# A nanobody against a PemK/MazF family toxin

The target is a bacterial PemK/MazF family toxin from a type II toxin-antitoxin system: MLIKRGGVVRVYFPNSDLISSKRRPALVVQADNLATGLPQVLLALITSNLNRANHSSRVFIKLNTDEGRASGLRTDSIIMTDNIVTVLETEIDSIFGRLPDMQAVNDALRHSFGLNEAVEDFENGKSN

The binder is a nanobody that starts as: QVQLQESGGGLVQAGGSLRLSCAASGYTSSIAAIGWYRQAPGKEREFVAAIQSSGSTNYADSVKGRFTISRDNAKNTVYLQMNSLKPEDTAVYYCAAMEYDDPDFDYWGQGTQVTVSS

Predicted starting complex, target first:
């Protein structure tokens, strides 16, 4: 199975004991065809802890929507773009859904990485 | 580390009602959602309904409007109220639980039989 941007995956993630691991849900945020030569994938972690909502770095996925149904997630969930991990391709257990519209995630990623500097340009009398 | 015990199954006539209970015990503080799956003979296990710790509920389309999931936090018990039952609702109903940040329901009860006669 090809791992593509917008895929919702089960990924093995080490527990704090560094001996055992558990599967977690995550979103593939790596560009397609990035071609770094490394067998790695950039992921944003997904949490079912809804107290993590209401921040520009977070995207809420409600299951009772077309987007939620496509995601394969089992609970209302939060995509955390401030929680980016790099994993080996072999640590991805399966792809179980997709996020068909990545716009909200893209906006959240720009916020999390400080890439929204065009907003400050409005104070100098020009918008893009 | 979490145990789930279903109860309330049985035989009921079409159009009737039944309430299933799922009592959770053990280390329940890590549980993000409790729900119900069902499996009819010769068919795959299918999702029915789930309730998250937040109170958010989700239902399969085939049961929406007829089934209601609820929780009594004081008793660590989740209920499935099943109304307007049909013969196609006949199945073994399993309670299942999902930990926070788990992609799947990994804890399962032993199941309770629901039989709807026409």

Numbering runs sequentially along each chain, not by an antibody scheme. The site combines the toxin's strand residues Arg10, Lys22 to Pro25, Ile46, Thr47 and Phe96 with its loop residues Ser48, Asn49, Leu63, Asn64 and Arg74 to Asp76. All structures and outcomes here come from computation, not experiment.

Mutations are always in the nanobody, and each mutant is built on and compared with the best design so far, the incumbent.

## CDR2 and the middle of CDR3

What happens with Q52G in CDR2 and D101E in CDR3?

The mutant is far less likely to bind, by the model, and has no reliable pose. In the incumbent, Gln52 lies against the toxin's Thr75 and Asp76, while Asp101 pairs with its Arg24 and hydrogen-bonds to Thr47 and Ser48. Glycine removes a side chain and glutamate extends a charge outward, so either could be responsible.

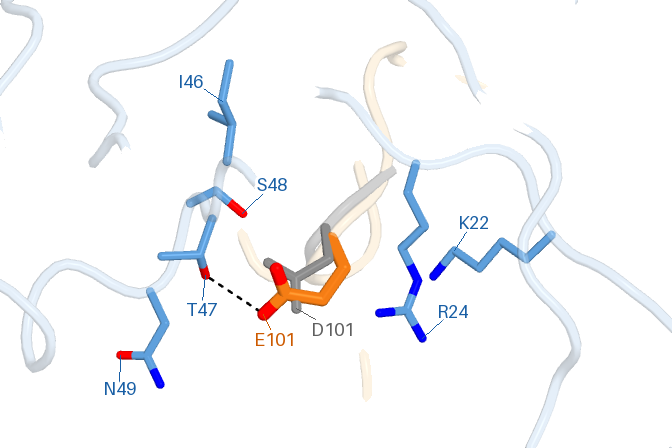
D101E near the toxin's Arg24, Thr47 and Ser48, with the old side chain gray, the new one orange and target residues blue. These views use one predicted model apiece and draw its polar contacts as dashes; the text follows the consensus of the predictions, so the two can differ.

How do the adjacent CDR3 mutations D102I and P103L fare?

Predicted binding becomes far less likely, with no dependable placement. Asp102 only grazes the toxin, but Pro103 nestles among its Arg10, Arg23, Arg24, Pro25 and Phe96. Leucine may fit poorly or loosen the loop, though the lost charge at 102 could also matter.

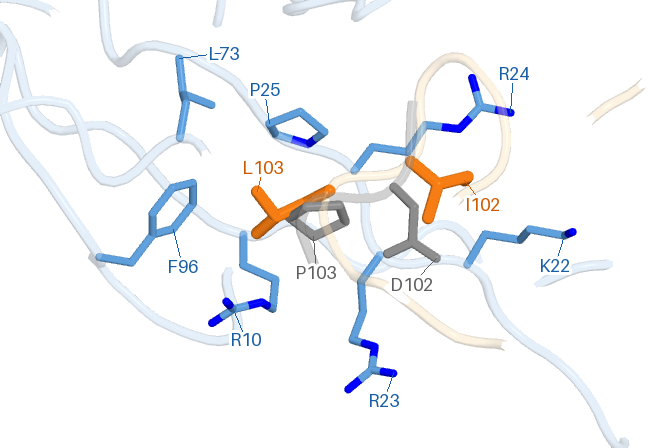
P103L and D102I near the toxin's Arg10, Arg23, Pro25 and Phe96.

What about S56K in CDR2 with Y100W in CDR3?

The model finds this pair much less likely to bind. Lys56 turns serine's hydrogen bond with the toxin's Asp76 into a salt bridge, and Trp100 rests on its Ser48 and Asn49 as tyrosine does. The nanobody's Asn58 loses the toxin's Leu63, but the contacts hardly explain so large a drop.

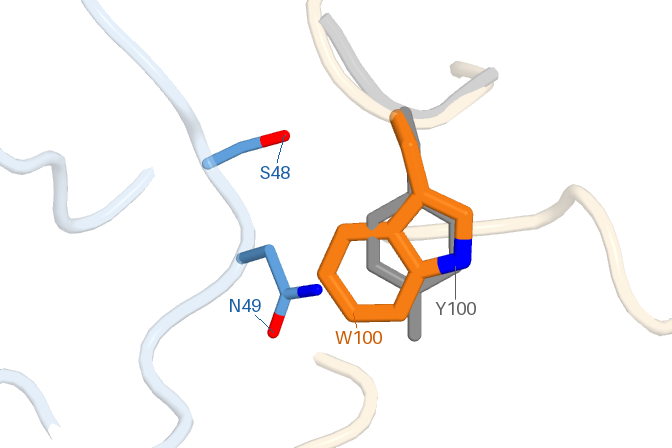
Y100W beside the toxin's Ser48 and Asn49.

What follows from two positive charges, N58K and P103R?

The mutant is far less likely to bind, and the model cannot place it with confidence. Lysine replaces an asparagine that touches the toxin's Leu63 and hydrogen-bonds to its Asn64. Arginine replaces a proline flanked by three toxin arginines, making repulsion a plausible contributor.

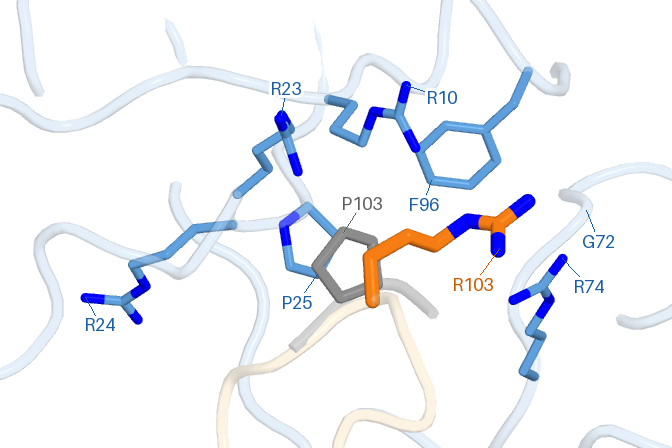
P103R among the toxin's Arg10, Arg23, Arg24 and Phe96.

## The loops at Leu63 and Ser48

How does the model judge T28I in CDR1 with N58I in CDR2?

This mutant is more likely to bind and becomes the incumbent. Ile58 gives up the hydrogen bond to the toxin's Asn64 but lies against both Leu63 and Asn64, while the nanobody's Ser56 loses its bond to the toxin's Asp76. Position 28 has no consistent contact before or after. Nonpolar packing on Leu63 may help, but neither mutation is tested alone.

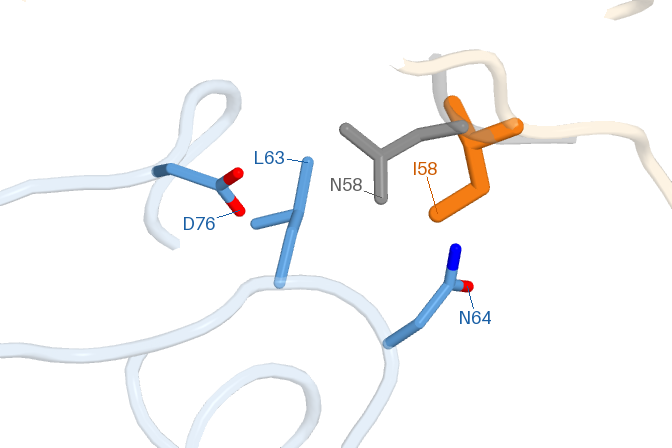
N58I beside the toxin's Leu63, Asn64 and Asp76.

What does Y100R do by itself?

It leaves the nanobody less likely to bind, by the model. Tyr100 covers the toxin's Ser48 and Asn49, whereas arginine reaches only Asn49. A ring may suit this loop better than a flexible positive chain does.

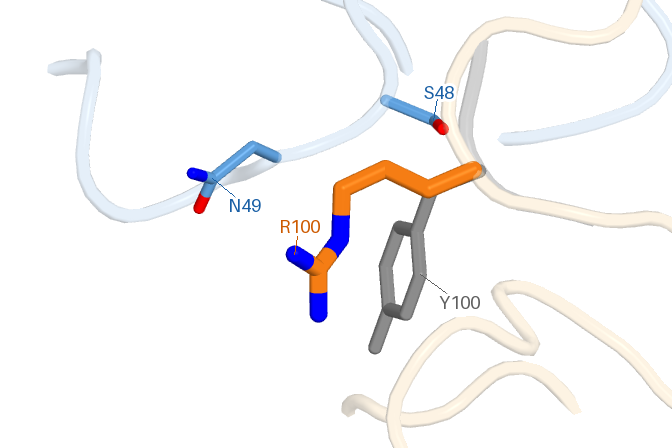
Y100R next to the toxin's Ser48 and Asn49.

And Y100W together with D101R?

Binding is predicted to be far less likely, and no trustworthy pose emerges. Arginine removes the carboxylate that hydrogen-bonds to the toxin's Thr47 and Ser48, and brings positive charge near its Arg24. That is a plausible cause, although Trp100 also appears in the earlier S56K mutant.

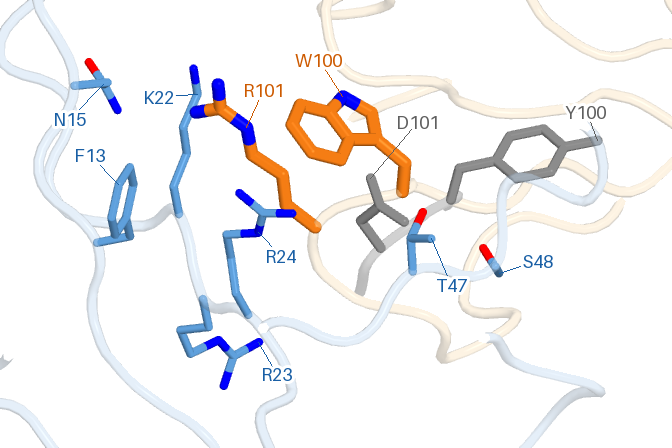
D101R and Y100W near the toxin's Arg24, Thr47 and Ser48.

Where do E99H and D101P, both in CDR3, lead?

They give a mutant far less likely to bind, whose modelled position is uncertain. Glu99 forms a salt bridge with the toxin's Lys22, which a mostly neutral histidine would struggle to keep. Proline has neither Asp101's carboxylate nor a backbone NH, so it probably disrupts the bonding to the toxin's Thr47 and Ser48.

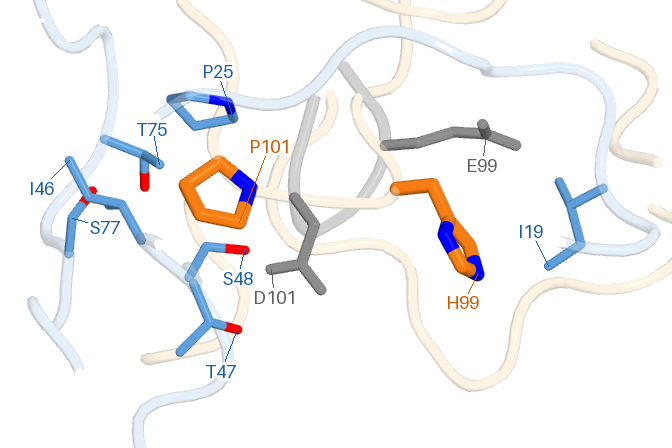
D101P and E99H near the toxin's Ile46, Thr47 and Ser48.

## Arg74 and the surrounding site

What is the effect of E99A with P103Y?

By the model, the chance of binding falls sharply. Ala99 loses the salt bridge to the toxin's Lys22 and only brushes Ser48. Tyr103 keeps the toxin's Arg10 and Phe96 and adds hydrogen bonds to Arg23, Gly72 and Arg74, but no longer packs against Arg24 or Pro25. Ile58 also loses the toxin's Asn64. The new bonds apparently cannot offset the losses.

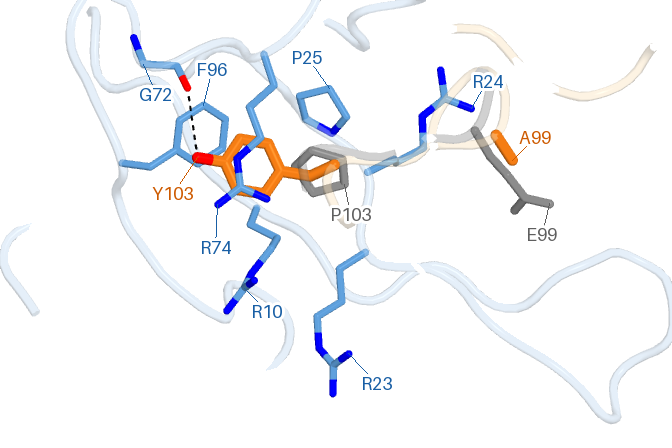
P103Y and E99A with the toxin's Arg10, Arg23, Gly72, Arg74 and Phe96.

How does M98W, near the start of CDR3, turn out?

The mutant is much less likely to bind, and the model settles on no pose. Met98 lies against the toxin's Arg74 and Thr75. As the only mutation, tryptophan accounts for the drop, probably because its rigid double ring needs too much room.

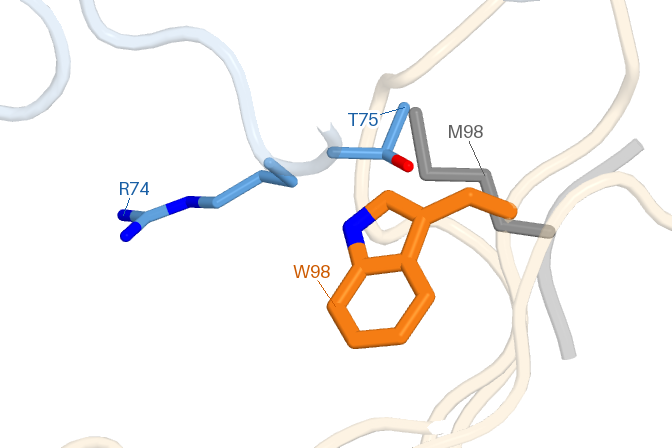
M98W beside the toxin's Arg74 and Thr75.

What comes of Y100L and D104N in CDR3?

The model rates binding far less likely and offers no reliable arrangement. Leucine removes the ring lying on the toxin's Ser48 and Asn49. Asparagine keeps Asp104's shape but lacks the charge for its salt bridges with the toxin's Arg10 and Arg23. Either loss could matter.

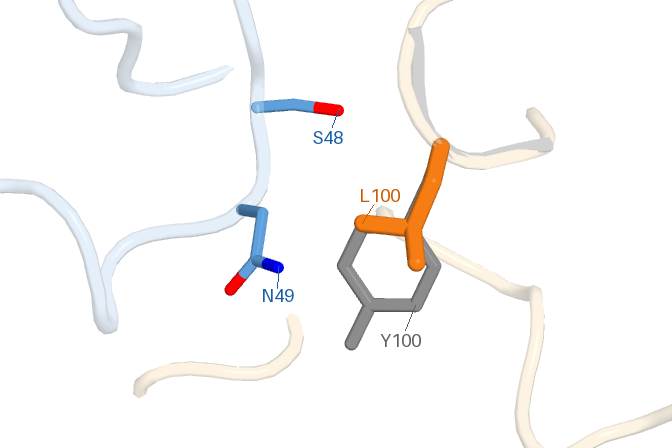
Y100L next to the toxin's Ser48 and Asn49.

What about M98I?

Predicted binding becomes more likely, and this mutant takes over as incumbent. Ile98 keeps the toxin's Arg74 but lets go of Thr75. Elsewhere, Gln52 gains a hydrogen bond to the toxin's Asp76, while Ile58 loses Asn64 and Tyr100 loses Asn49. Together with the tryptophan result, this suggests that a compact nonpolar side chain fits best at 98.

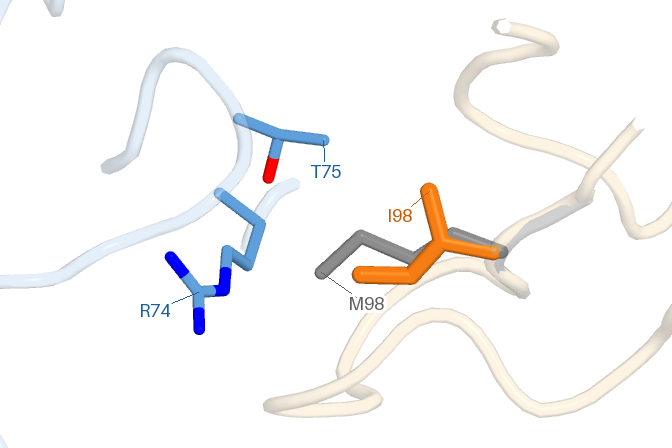
M98I beside the toxin's Arg74 and Thr75.

How do A32H in CDR1 and Y100N in CDR3 compare with the incumbent?

The pair is far less likely to bind, by the model, and its placement is unresolved. Ala32 sits just within reach of the toxin's Ser48 and Thr75, where histidine may crowd the interface. Asparagine, meanwhile, removes the ring that rests on Ser48.

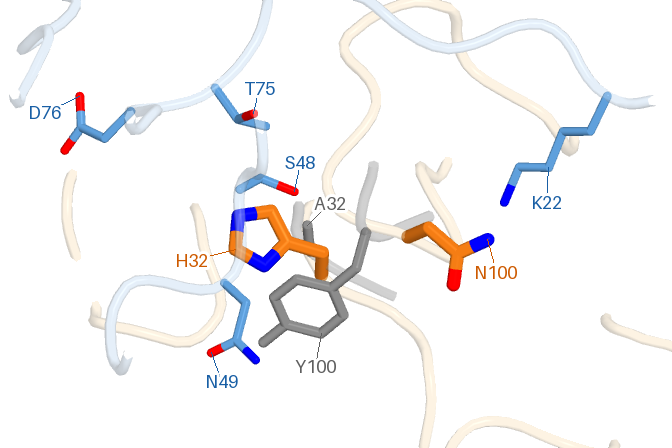
A32H and Y100N, laid onto the earlier design's pose, near the toxin's Ser48, Asn49 and Thr75.

What do I58Q in CDR2 and F105Y in CDR3 bring?

The model makes this mutant more likely to bind, so it is the new incumbent. Gln58 touches the toxin's Leu63 as isoleucine does, and Tyr105 lies against its Arg74 as phenylalanine does. The unchanged contacts do not explain the gain, but they suggest that position 58 need not be hydrophobic.

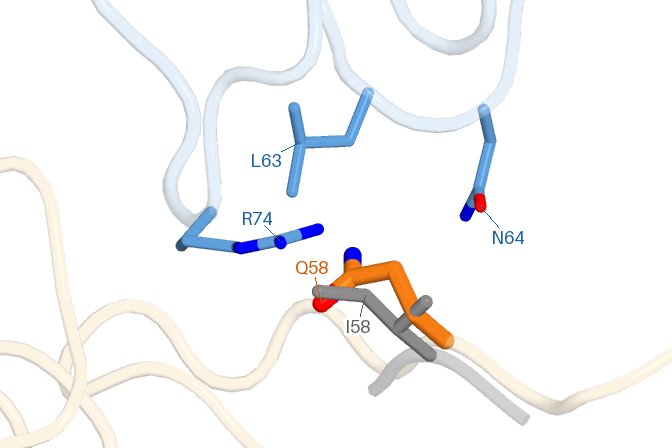
I58Q near the toxin's Leu63, Asn64 and Arg74.

## Position 58 and the acidic residues of CDR3

What happens with two aspartates, Q58D and E99D?

The mutant is far less likely to bind and has no convincing modelled pose. Asp58 would put a charge beside the toxin's nonpolar Leu63. Asp99 is one carbon shorter than glutamate and may fall short of the toxin's Lys22.

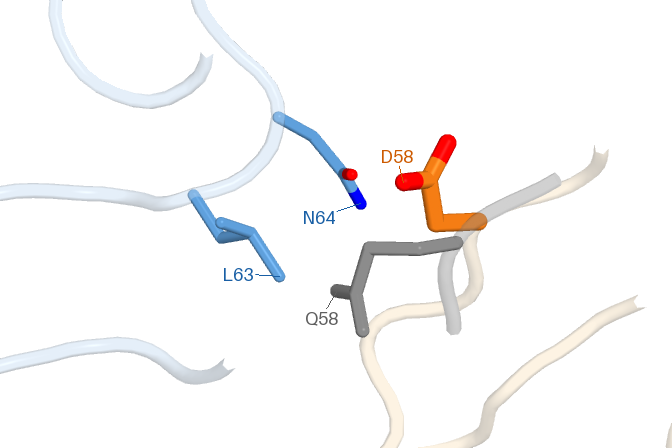
Q58D beside the toxin's Leu63 and Asn64.

How does Q58Y fare alongside D101H?

Binding is much less likely in the model. Tyr58 keeps the toxin's Leu63, adds Asn64 and hydrogen-bonds to Asp76. His101 holds the toxin's Thr47 but loses Arg24 and both bonds to Ser48. Elsewhere, Tyr100 regains the toxin's Asn49, Asp102 pairs with Lys22, and Asp104 stops packing on Arg10. The losses around 101 may outweigh the additions.

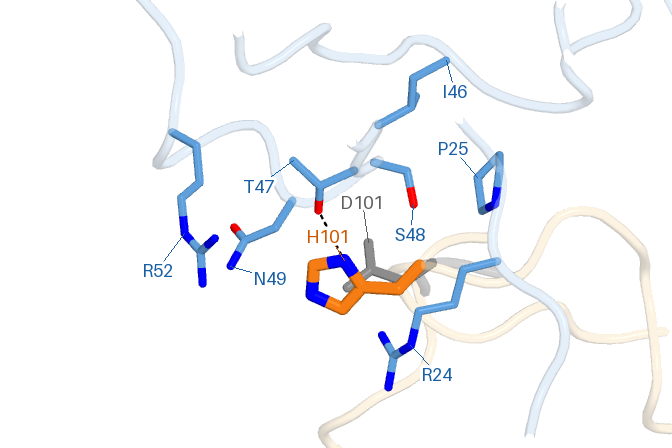
D101H near the toxin's Arg24, Thr47 and Ser48.

And the acid-to-amide mutations D101N and D106Q?

The model judges the mutant far less likely to bind. Asn101 preserves the hydrogen bonds to the toxin's Thr47 and Ser48, though it no longer packs on Thr47. Gln106 hydrogen-bonds to the toxin's Arg23, which Asp106 only skims in the incumbent. Asp104 trades its Arg23 salt bridge for one with Arg74 and loses its packing on Arg10. Removing two negative charges beside so many arginines is a likely cause.

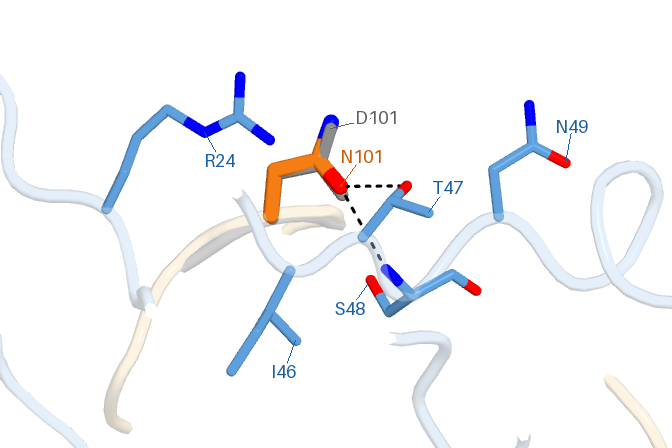
D101N near the toxin's Arg24, Thr47 and Ser48.

## The whole interface

The best design carries T28I, N58Q, M98I and F105Y. It has a confidently predicted interface and, by the model, is far more likely to bind than the starting nanobody: QVQLQESGGGLVQAGGSLRLSCAASGYISSIAAIGWYRQAPGKEREFVAAIQSSGSTQYADSVKGRFTISRDNAKNTVYLQMNSLKPEDTAVYYCAAIEYDDPDYDYWGQGTQVTVSS

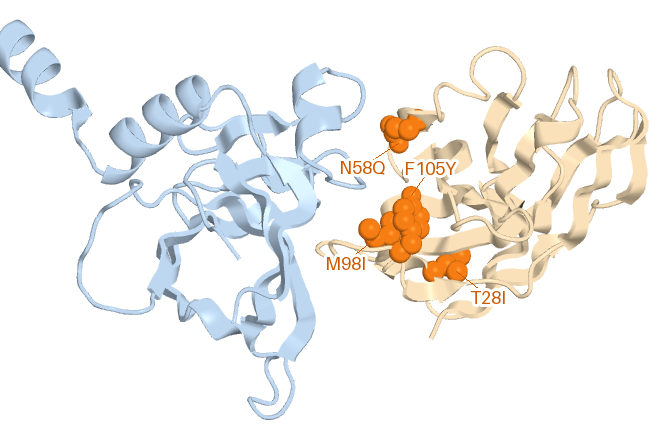
The final complex, with the toxin pale blue, the nanobody pale orange and side chains that differ from the start shown as orange spheres.

The predictions favor an acidic CDR3 against this basic site: Glu99 for the toxin's Lys22, Asp101 for Arg24, Thr47 and Ser48, and Asp104 for Arg10 and Arg23, with Pro103 tucked between the arginines and Phe96. Every mutant that changes one of these four fares far worse, although each carries a second mutation.

Single mutations support a compact nonpolar residue such as isoleucine at 98, against the toxin's Arg74, and tyrosine over arginine at 100, against its Ser48. The preferred design also has an aromatic ring at 105 on Arg74, Gln52 bonded to the toxin's Asp76, the Thr57 backbone bonded to its Asn64, and an uncharged side chain at 58 on its Leu63.

The model disfavors bulk at 98, added positive charge in CDR3 and the loss or resizing of that loop's key acids, even when new hydrogen bonds appear in exchange.